Engineer: The target is citrate lyase acyl carrier protein: MEIYNKGIAGTLESSDAMITVEPNESGIELYVDSVVMNVYGRQIKELILKTLATLEVAKAKVTVIDKGALECTLKARLECAVYRSCDASRKNIPWENI

The starting design is an antibody Fv, numbered sequentially along each chain: VH: QVQLQESGPGLVKPSETLSLTCTVSGFSVSIDEWHWVRQAPGKGLEWLGVIFLTIYTEYNTPFTSRLTISVDTSKNQFSLKLSSVTAADTAVYYCARGDDDDEYHWGQGTLVTVSS VL: EIVLTQSPDFQSVTPKEKVTITCRASQSIGSNLHWYQQKPDQSPKLLIKHASELLSGIPSRFSGSGSGTDFTLTINSLEAEDAATYYCQQYVDFPSTFGQGTKLEIK

Modelled complex:
């Protein structure tokens, strides 16, 4: 998937995360600020990068501000931010699947 | 059975670029983490950087301006280039695979000497 | 950057003695610490992962403990083959860092 625009998902509330996805010239730039950084920092980064690879995103800037989100929440917020950054509405997505 | 083998010149002149390649057998270089670590003679281990899933690189802070790590998926290899070398860059260079348990699987190591 | 400080830098030990090596982190790292053994002209060999998990094939005389900032590698009843340099490594985040090493010699 190609990243064309800034996409944002999530909140800064407890047990949530705010994820921002932006265009990048080359590869992935990843910035993570997490309340559990000293325990799960690498695992959070690995989850983000594996999710981007599954979505076939090779170029993006990704900023994660994590307030203690579960892995499933982090993944869902990232997927949402990616879809918003791809301008998926312009690609005639079938509305019956929403 | 994963095997890693470092290759490259054993001698590099000061101010030139040190270039090493790690050939990977028994596992795809497109999966997991691929690291470079070095050890100066008589000194400890120094982590240099990583390439992860071919899309993400991160370098140790002192090396961010001089170090490039890259992947050649067609040859199942990953590489290190360190520019503007000095005698302080003389070391044994290891490549390593980081697996899902964050455990490193090390290559044999190759000595690179920086000398006129 | 997370700094790992090992103690001692060097220790000469008699076979069958108990040996304790410590690693102290400059900030809390949870249990995100590995212990390696390195013999001359060899690659590092992982002994203990996640502070306390002994790898398969590693002798049971090796054990690891600790969490947060203070970690210990223990060798109960040292054997001559344990003469090596031992390193701790943190992997909380990139960049990963290593302790400066502890060299054990037999005698």
């Amino acid at each position: 998937m190609e990243i064309y625009n800034k996409g944002i998902a999530g909140t800064l509330e407890s047990s949530d995360a705010m994820i921002t996805v932006e265009p990048n010239e080359s590869g992935i730039e990843l910035y993570v600020d997490s309340v559990v950084m000293n325990v799960y920092g690498r695992q959070i980064k690995e989850l983000i990068l594996k999710t981007l690879a599954t979505l076939e995103v090779a170029k993006a800037k990704v900023t994660v501000i994590d307030k203690g989100a579960l892995e499933c929440t982090l993944k869902a917020r990232l997927e949402c931010a990616v879809y918003r950054s791809c301008d998926a509405s312009r690609k005639n997505i079938p509305w019956e699947n929403i | 059975q994963v095997q890693l083998q470092e290759s490259g010149p054993g001698l590099v002149k000061p101010s030139e670029t040190l270039s090493l390649t790690c050939t990977v057998s028994g596992f795809s270089v497109s999966i997991d983490e691929w690291h470079w670590v070095r050890q100066a003679p008589g000194k400890g281990l120094e982590w240099l950087g990583v390439i992860f899933l071919t899309i993400y690189t991160e370098y140790n802070t002192p090396f961010t301006s001089r170090l490039t790590i890259s992947v050649d998926t067609s040859k199942n290899q990953f590489s290190l280039k360190l520019s503007s070398v000095t005698a302080a860059d003389t070391a044994v260079y290891y490549c390593a695979r980081g697996d899902d348990d964050d455990e490193y699987h090390w290559g044999q190591g190759t000595l690179v000497t920086v000398s006129s | 950057e997370i700094v790992l400080t090992q103690s001692p830098d060097f220790q000469s030990v008699t076979p069958k003695e108990k040996v304790t090596i410590t690693c102290r982190a400059s900030q809390s790292i949870g249990s995100n610490l590995h212990w390696y053994q390195q013999k001359p002209d060899q690659s590092p060999k992982l002994l203990i992962k996640h502070a306390s998990e002994l790898l398969s094939g590693i002798p049971s005389r090796f054990s690891g403990s600790g969490s947060g900032t203070d970690f210990t590698l223990t060798i109960n009843s040292l054997e001559a083959e344990d003469a090596a340099t031992y390193y701790c490594q943190q992997y909380v985040d990139f960049p990963s860092t290593f302790g400066q090493g502890t060299k054990l010699e037999i005698k």

How does it sit on the target?

Analyst: Every structure and effect described here is a computed prediction, not a measurement. Heavy-chain CDR-H2 lies against the target's hydrophobic Ile28, Leu30 and Leu49, while light-chain CDR-L3 meets the helical stretch around target Asn38 and Arg42. Salt bridges join heavy-chain Glu33 and Asp102 to target Arg42, heavy-chain Glu58 and light-chain Asp93 to target Lys45, and heavy-chain Asp100 to target Lys50.

Engineer: The first step pairs heavy-chain E33H with light-chain Y91V. Glu33 bridges to target Arg42 but sits near the like charge of Glu46, and Tyr91's backbone hydrogen-bonds to that arginine. Give me a call: keep, cut, or indifferent?

Analyst: Indifferent; predicted binding is flat, and the start remains the running best. His33 hydrogen-bonds to target Glu46, while Val91 only grazes Arg42. Relief from repulsion may offset the lost bonds to the arginine.

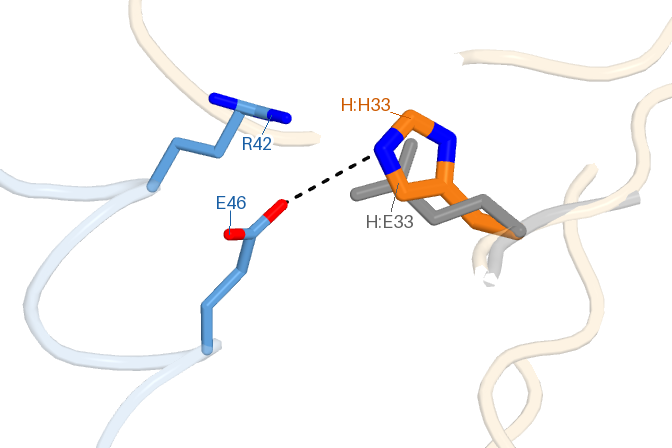
Heavy-chain E33H, with the old side chain in gray, the new one in orange, and target Arg42 and Glu46 in blue. Throughout, dashed lines are the polar contacts of just the one model drawn; the discussion ignores those that don't recur across predictions.

Engineer: Heavy-chain Leu53 rests on target Leu49 and Lys50, and heavy-chain Tyr56 on target Ile28, Leu30 and Leu49. Does L53F with Y56W give the target a stronger partner than the running best?

Analyst: No, a far weaker one is predicted, and both are dropped. The variant has no reliable placement, so its contacts are unknown. The larger rings may crowd the hydrophobic patch.

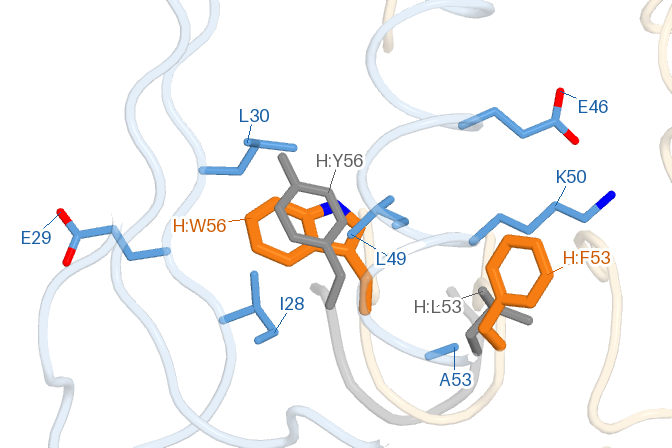
Heavy-chain L53F and Y56W, with target Ile28, Leu30, Leu49 and Lys50.

Engineer: Heavy-chain Phe52 lies against target Glu46, Leu49 and Lys50. Light-chain Val92 touches target Asn38 and shares a backbone hydrogen bond with Arg42. How does binding shift, if at all, with heavy-chain F52L and light-chain V92L?

Analyst: It doesn't shift appreciably in the prediction, so neither is kept. Leu52 contacts only target Leu49, while Leu92 keeps valine's contacts and adds target Val39. The changes may cancel, or both may matter little.

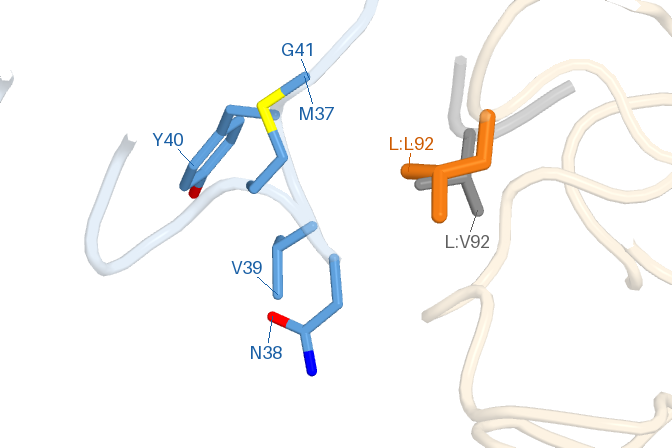
Light-chain V92L beside the target stretch from Met37 to Gly41.

Engineer: Heavy-chain Y56R replaces the tyrosine on the hydrophobic patch, and light-chain I29F replaces a residue that just brushes target Asn38. Is the pair a gain or a loss?

Analyst: Seemingly a large loss in predicted binding, so the running best stands. No dependable pose emerges. Putting arginine's charge against target Ile28, Leu30 and Leu49 could be costly, though the light-chain mutation may contribute.

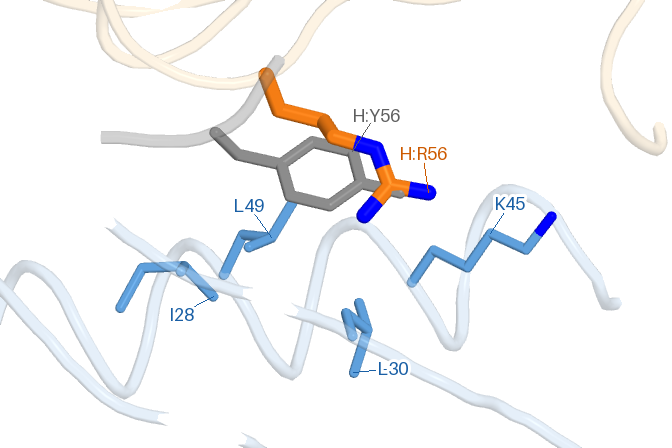
Heavy-chain Y56R, with target Ile28, Leu30, Lys45 and Leu49.

Engineer: Heavy-chain Ile31 and Gly98 make no lasting contact with the target. Does I31K with G98N weaken binding?

Analyst: No, computed binding looks unaffected, and the pair is left behind. Lys31 finds no steady partner, Asn98 skims target Arg42, and heavy-chain Asp100 now lies near the like-charged target Glu46. Probably neither new side chain engages enough to matter.

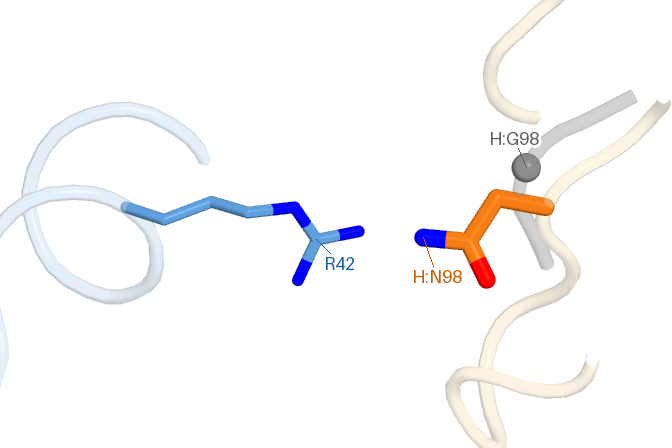
Heavy-chain G98N, with target Arg42.

Engineer: Heavy-chain Y56V changes the tyrosine over target Ile28, Leu30 and Leu49, and light-chain G30P changes a glycine in faint contact with target Asn38. Keep, cut, or indifferent?

Analyst: Cut; predicted binding worsens sharply, and the binder's position becomes uncertain. Valine may be too short to cover the patch, or proline may distort CDR-L1; this step cannot separate the two.

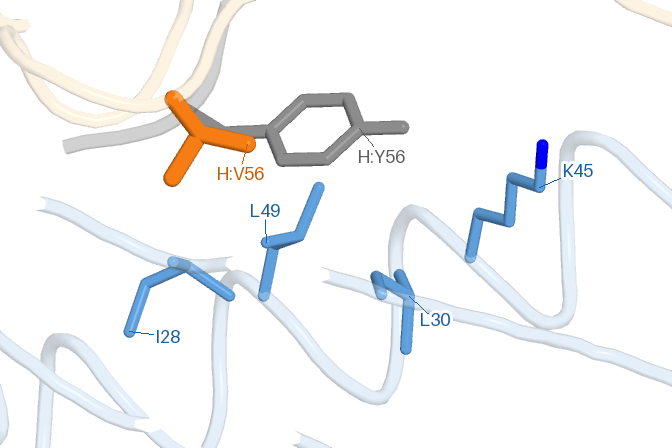
Heavy-chain Y56V laid onto the earlier design's pose, with target Ile28, Leu30, Lys45 and Leu49.

Engineer: Light-chain Tyr91 and Val92 both hydrogen-bond through their backbones to target Arg42, and Val92 also touches target Asn38. Does Y91D with V92P make a stronger partner?

Analyst: Yes, a stronger partner is predicted, and it becomes the running best. Asp91 lies against target Arg42 and forms a salt bridge with it. Pro92 contacts target Asn38 and Val39, with backbone hydrogen bonds to Gly41 and Arg42, and light-chain Asp93 now touches target Gly41. Charge pairing and a stiffer loop are both plausible causes.

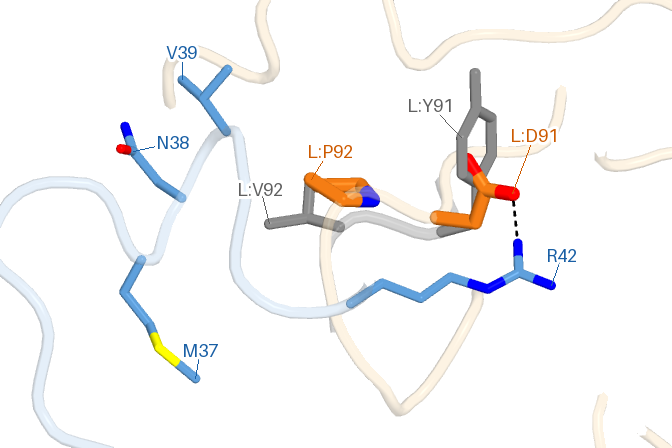
Light-chain Y91D and V92P, with target Met37, Asn38, Val39 and Arg42.

Engineer: Heavy-chain G98N now comes with light-chain F94Y. The glycine has no steady contact, and the phenylalanine leans on target Arg42. How does binding shift?

Analyst: It shifts upward in the prediction, and both mutations carry forward. Tyr94 still leans on target Arg42, which Asn98 hardly reaches, so the contacts don't explain the gain. The earlier flat result with G98N hints at the tyrosine, but neither mutation appears alone.

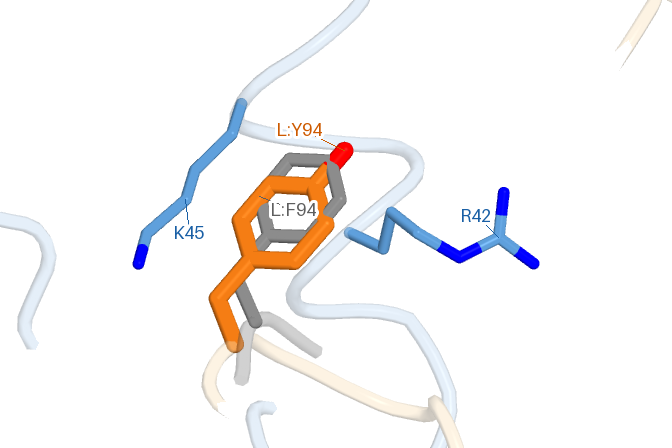
Light-chain F94Y, with target Arg42 and Lys45.

Engineer: Heavy-chain Tyr56 covers the hydrophobic patch, and light-chain Asp91 holds target Arg42 by a salt bridge and a backbone hydrogen bond. Is heavy-chain Y56W with light-chain D91Y a gain or a loss?

Analyst: Seemingly a severe loss in modelled binding, and both are discarded. There is no trustworthy pose to inspect. Tyrosine cannot supply the salt bridge, and tryptophan may fit the patch poorly, as both variants carrying it fare badly.

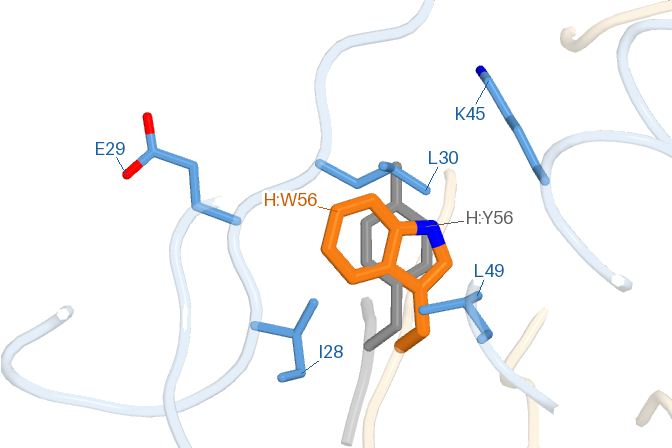
Heavy-chain Y56W, with target Ile28, Glu29, Leu30, Lys45 and Leu49.

Engineer: Heavy-chain Phe52 contacts target Glu46, Leu49 and Lys50, and heavy-chain Asp100 pairs with that lysine. Does F52V with D100E weaken binding?

Analyst: No, it is predicted to strengthen it, giving a new running best. Val52 touches only target Leu49, Glu100 keeps the salt bridge, and heavy-chain Ile55 gains contact with target Leu49. The small valine might let CDR-H2 settle, or the longer acid might reach the lysine more easily. The earlier pair containing F52L is flat, so losing the ring may not be enough.

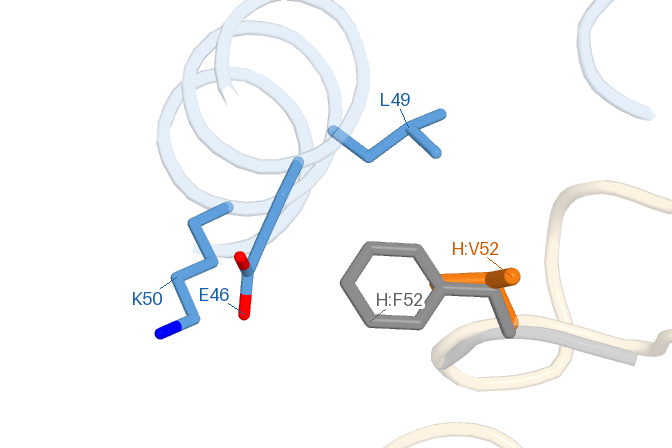
Heavy-chain F52V, with target Glu46, Leu49 and Lys50.

Engineer: Heavy-chain L53Y comes alone, replacing the leucine against target Leu49 and Lys50. What's the call: keep, cut, or indifferent?

Analyst: Keep; predicted binding improves, and the credit belongs to this mutation. Tyr53 retains those contacts and extends to target Ala53. Heavy-chain Ile55 also reaches that alanine, and light-chain Asp91 nestles against target Arg42. Broader coverage of the helix likely outweighs a new like-charge approach between heavy-chain Asp32 and target Glu46. A ring evidently fits here, which casts more suspicion on Y56W in its earlier pairing with L53F.

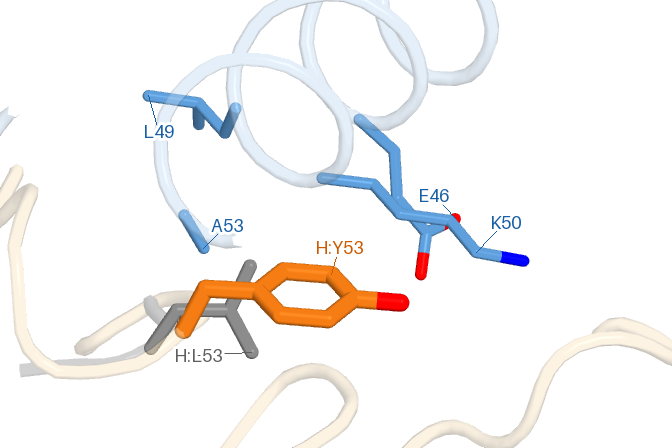
Heavy-chain L53Y, with target Glu46, Leu49, Lys50 and Ala53.

Engineer: Heavy-chain Glu33 rests against target Arg42 and bridges to it, still close to target Glu46. Does E33Q offer a stronger partner than the running best?

Analyst: No, an equivalent one by prediction, so Glu33 stays. Gln33 touches and hydrogen-bonds to target Glu46 instead. As with histidine, giving up an attraction and a repulsion together appears to be an even trade.

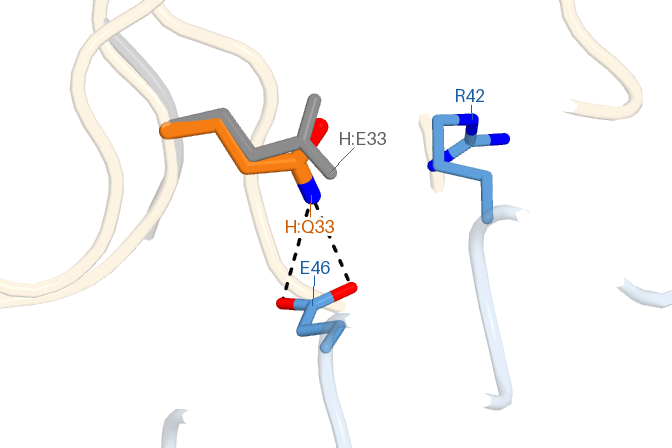
Heavy-chain E33Q, with target Arg42 and Glu46.

Engineer: Heavy-chain Ile55 shares a backbone hydrogen bond with target Ile28 and sits among Ile28, Leu49, Leu52, Ala53 and Ala58. Light-chain Asp91 has its salt bridge and backbone bond to target Arg42. How does binding shift with heavy-chain I55L and light-chain D91Q?

Analyst: Predicted binding shifts downward, and neither is kept. Leu55 loses the backbone bond and its contacts with target Leu49 and Ala58, and heavy-chain Tyr56 comes off target Ile28. Gln91 merely lies against target Arg42. Isoleucine's shape and aspartate's charge may each matter.

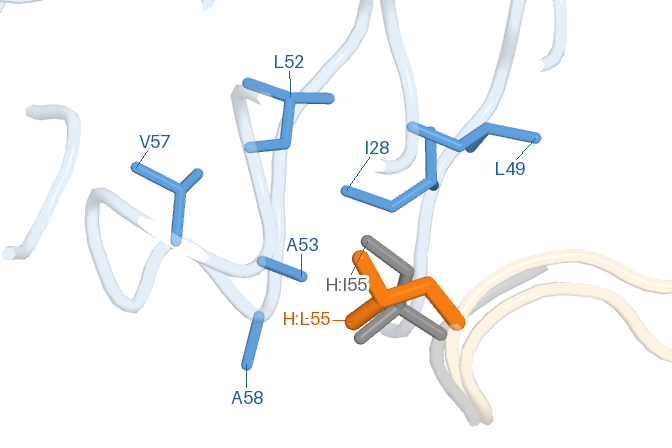
Heavy-chain I55L, with target Ile28, Leu49, Leu52, Ala53 and Ala58.

Engineer: Heavy-chain Glu33 pairs with target Arg42, and heavy-chain Tyr53 covers target Leu49, Lys50 and Ala53. Is E33Y with Y53E a gain or a loss?

Analyst: Seemingly a large loss in computed binding, so the running best is unchanged. The complex has no well-defined arrangement. Other variants lose the charge at heavy-chain 33 harmlessly, so likelier causes are tyrosine's bulk there or the new glutamate facing a largely nonpolar surface.

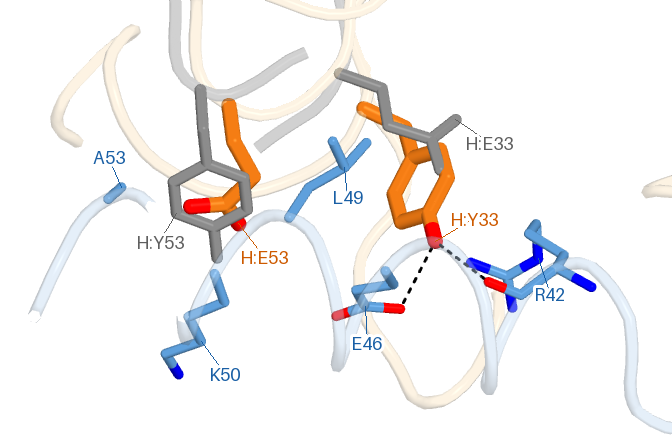
Heavy-chain E33Y and Y53E, with target Arg42, Glu46, Leu49, Lys50 and Ala53.

Engineer: Heavy-chain Y53L and light-chain D91Y restore starting residues, replacing the ring on target Leu49, Lys50 and Ala53 and the acid on target Arg42. Does that weaken binding?

Analyst: Yes, greatly, according to the prediction, and both are rejected. Heavy-chain Leu53 and Ile55 no longer reach target Ala53. Tyr91 touches target Arg42 without the salt bridge or backbone bond, and light-chain Tyr94 loses target Lys45. Loosening both ends of the interface probably explains the size of the drop.

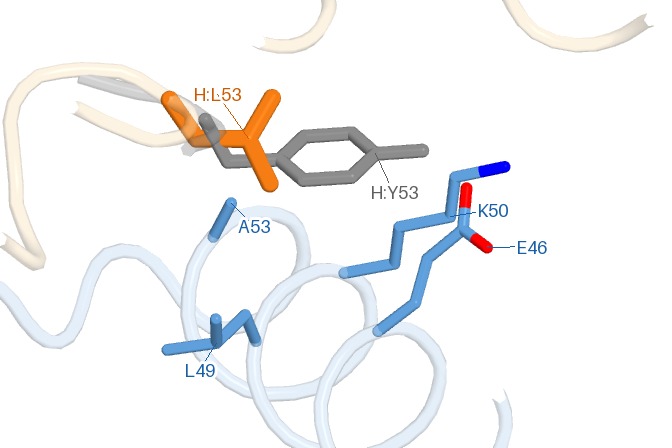
Heavy-chain Y53L, with target Glu46, Leu49, Lys50 and Ala53.

Engineer: Heavy-chain Y53Q and light-chain D91F replace that same ring on the helix and acid on target Arg42. Keep, cut, or indifferent?

Analyst: Cut; expected binding is far worse, with no credible pose. Glutamine presumably cannot match the ring's packing surface, and phenylalanine offers the arginine no countercharge.

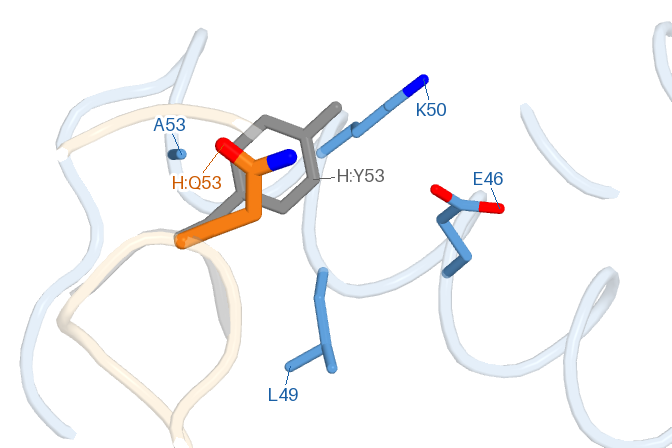
Heavy-chain Y53Q, with target Glu46, Leu49, Lys50 and Ala53.

Engineer: Heavy-chain Ile55 sits between target Ile28 and the helix, while heavy-chain Asn98 only grazes target Arg42. Does I55Y with N98F give the target a stronger partner?

Analyst: No, a much weaker one is predicted, and the pair is dropped. Tyr55 touches target Ile28 and Leu49 and hydrogen-bonds to the latter's backbone, but loses the Ile28 backbone bond and target Leu52, Ala53 and Ala58. Phe98 presses on target Arg42, which gains hydrogen bonds with heavy-chain His35 and Tyr104 but loses its bridge to heavy-chain Asp102 and its bond to the light-chain Asp91 backbone. The rings seem to displace better interactions than they add.

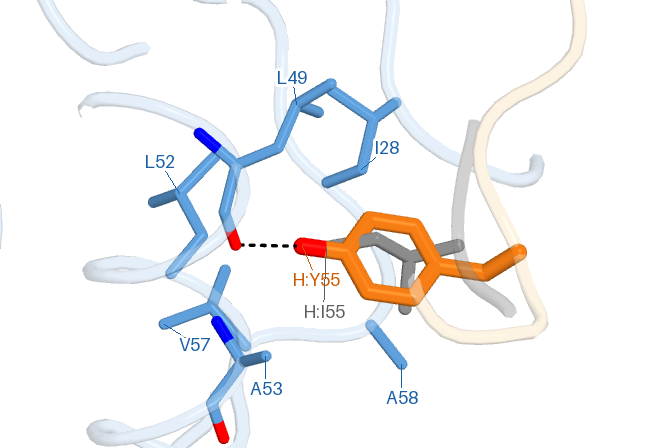
Heavy-chain I55Y, with target Ile28, Leu49, Leu52, Ala53 and Ala58.

Engineer: Which design is best overall?

Analyst: The one carrying heavy-chain F52V, L53Y, G98N and D100E with light-chain Y91D, V92P and F94Y. Its interface is confidently modelled, and it is predicted to bind far better than the start.

Its sequence is: VH: QVQLQESGPGLVKPSETLSLTCTVSGFSVSIDEWHWVRQAPGKGLEWLGVIVYTIYTEYNTPFTSRLTISVDTSKNQFSLKLSSVTAADTAVYYCARNDEDDEYHWGQGTLVTVSS VL: EIVLTQSPDFQSVTPKEKVTITCRASQSIGSNLHWYQQKPDQSPKLLIKHASELLSGIPSRFSGSGSGTDFTLTINSLEAEDAATYYCQQDPDYPSTFGQGTKLEIK

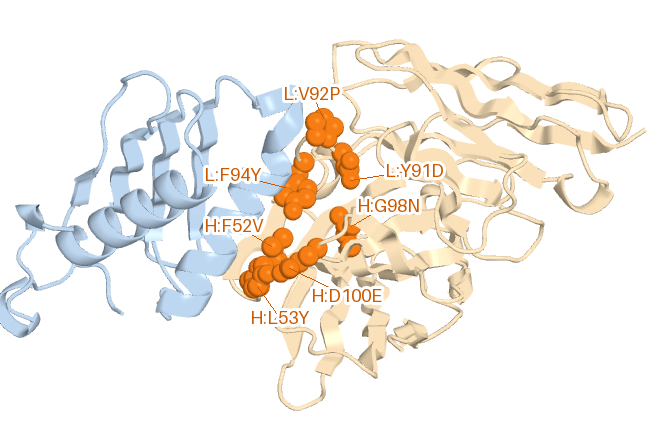
The whole final complex, with the target in pale blue, the binder in pale orange, and side chains that differ from the start as orange spheres.

Engineer: What does this target want from a binder?

Analyst: The predictions favor closely fitted hydrophobic cover over target Ile28, Leu30, Leu49 and Ala53. On the heavy chain, that means tyrosine at 53, the only gain traced to a single mutation, isoleucine at 55 with its backbone bond, and tyrosine at 56. A small valine suffices at 52.

They also favor acids facing the target's basic residues: light-chain Asp91 and heavy-chain Asp102 at Arg42, heavy-chain Glu58 and light-chain Asp93 at Lys45, and heavy-chain Glu100 at Lys50. Light-chain Pro92 supplies backbone bonds, and neighboring Tyr94 lies over target Arg42 and Lys45. Heavy-chain 33, near target Glu46, does about as well with neutral glutamine.

They argue against replacing heavy-chain Ile55 or Tyr56, removing the ring from heavy-chain 53, or giving up the acid at light-chain 91. Those warnings all come from paired mutations, so each position's share of the predicted loss remains uncertain.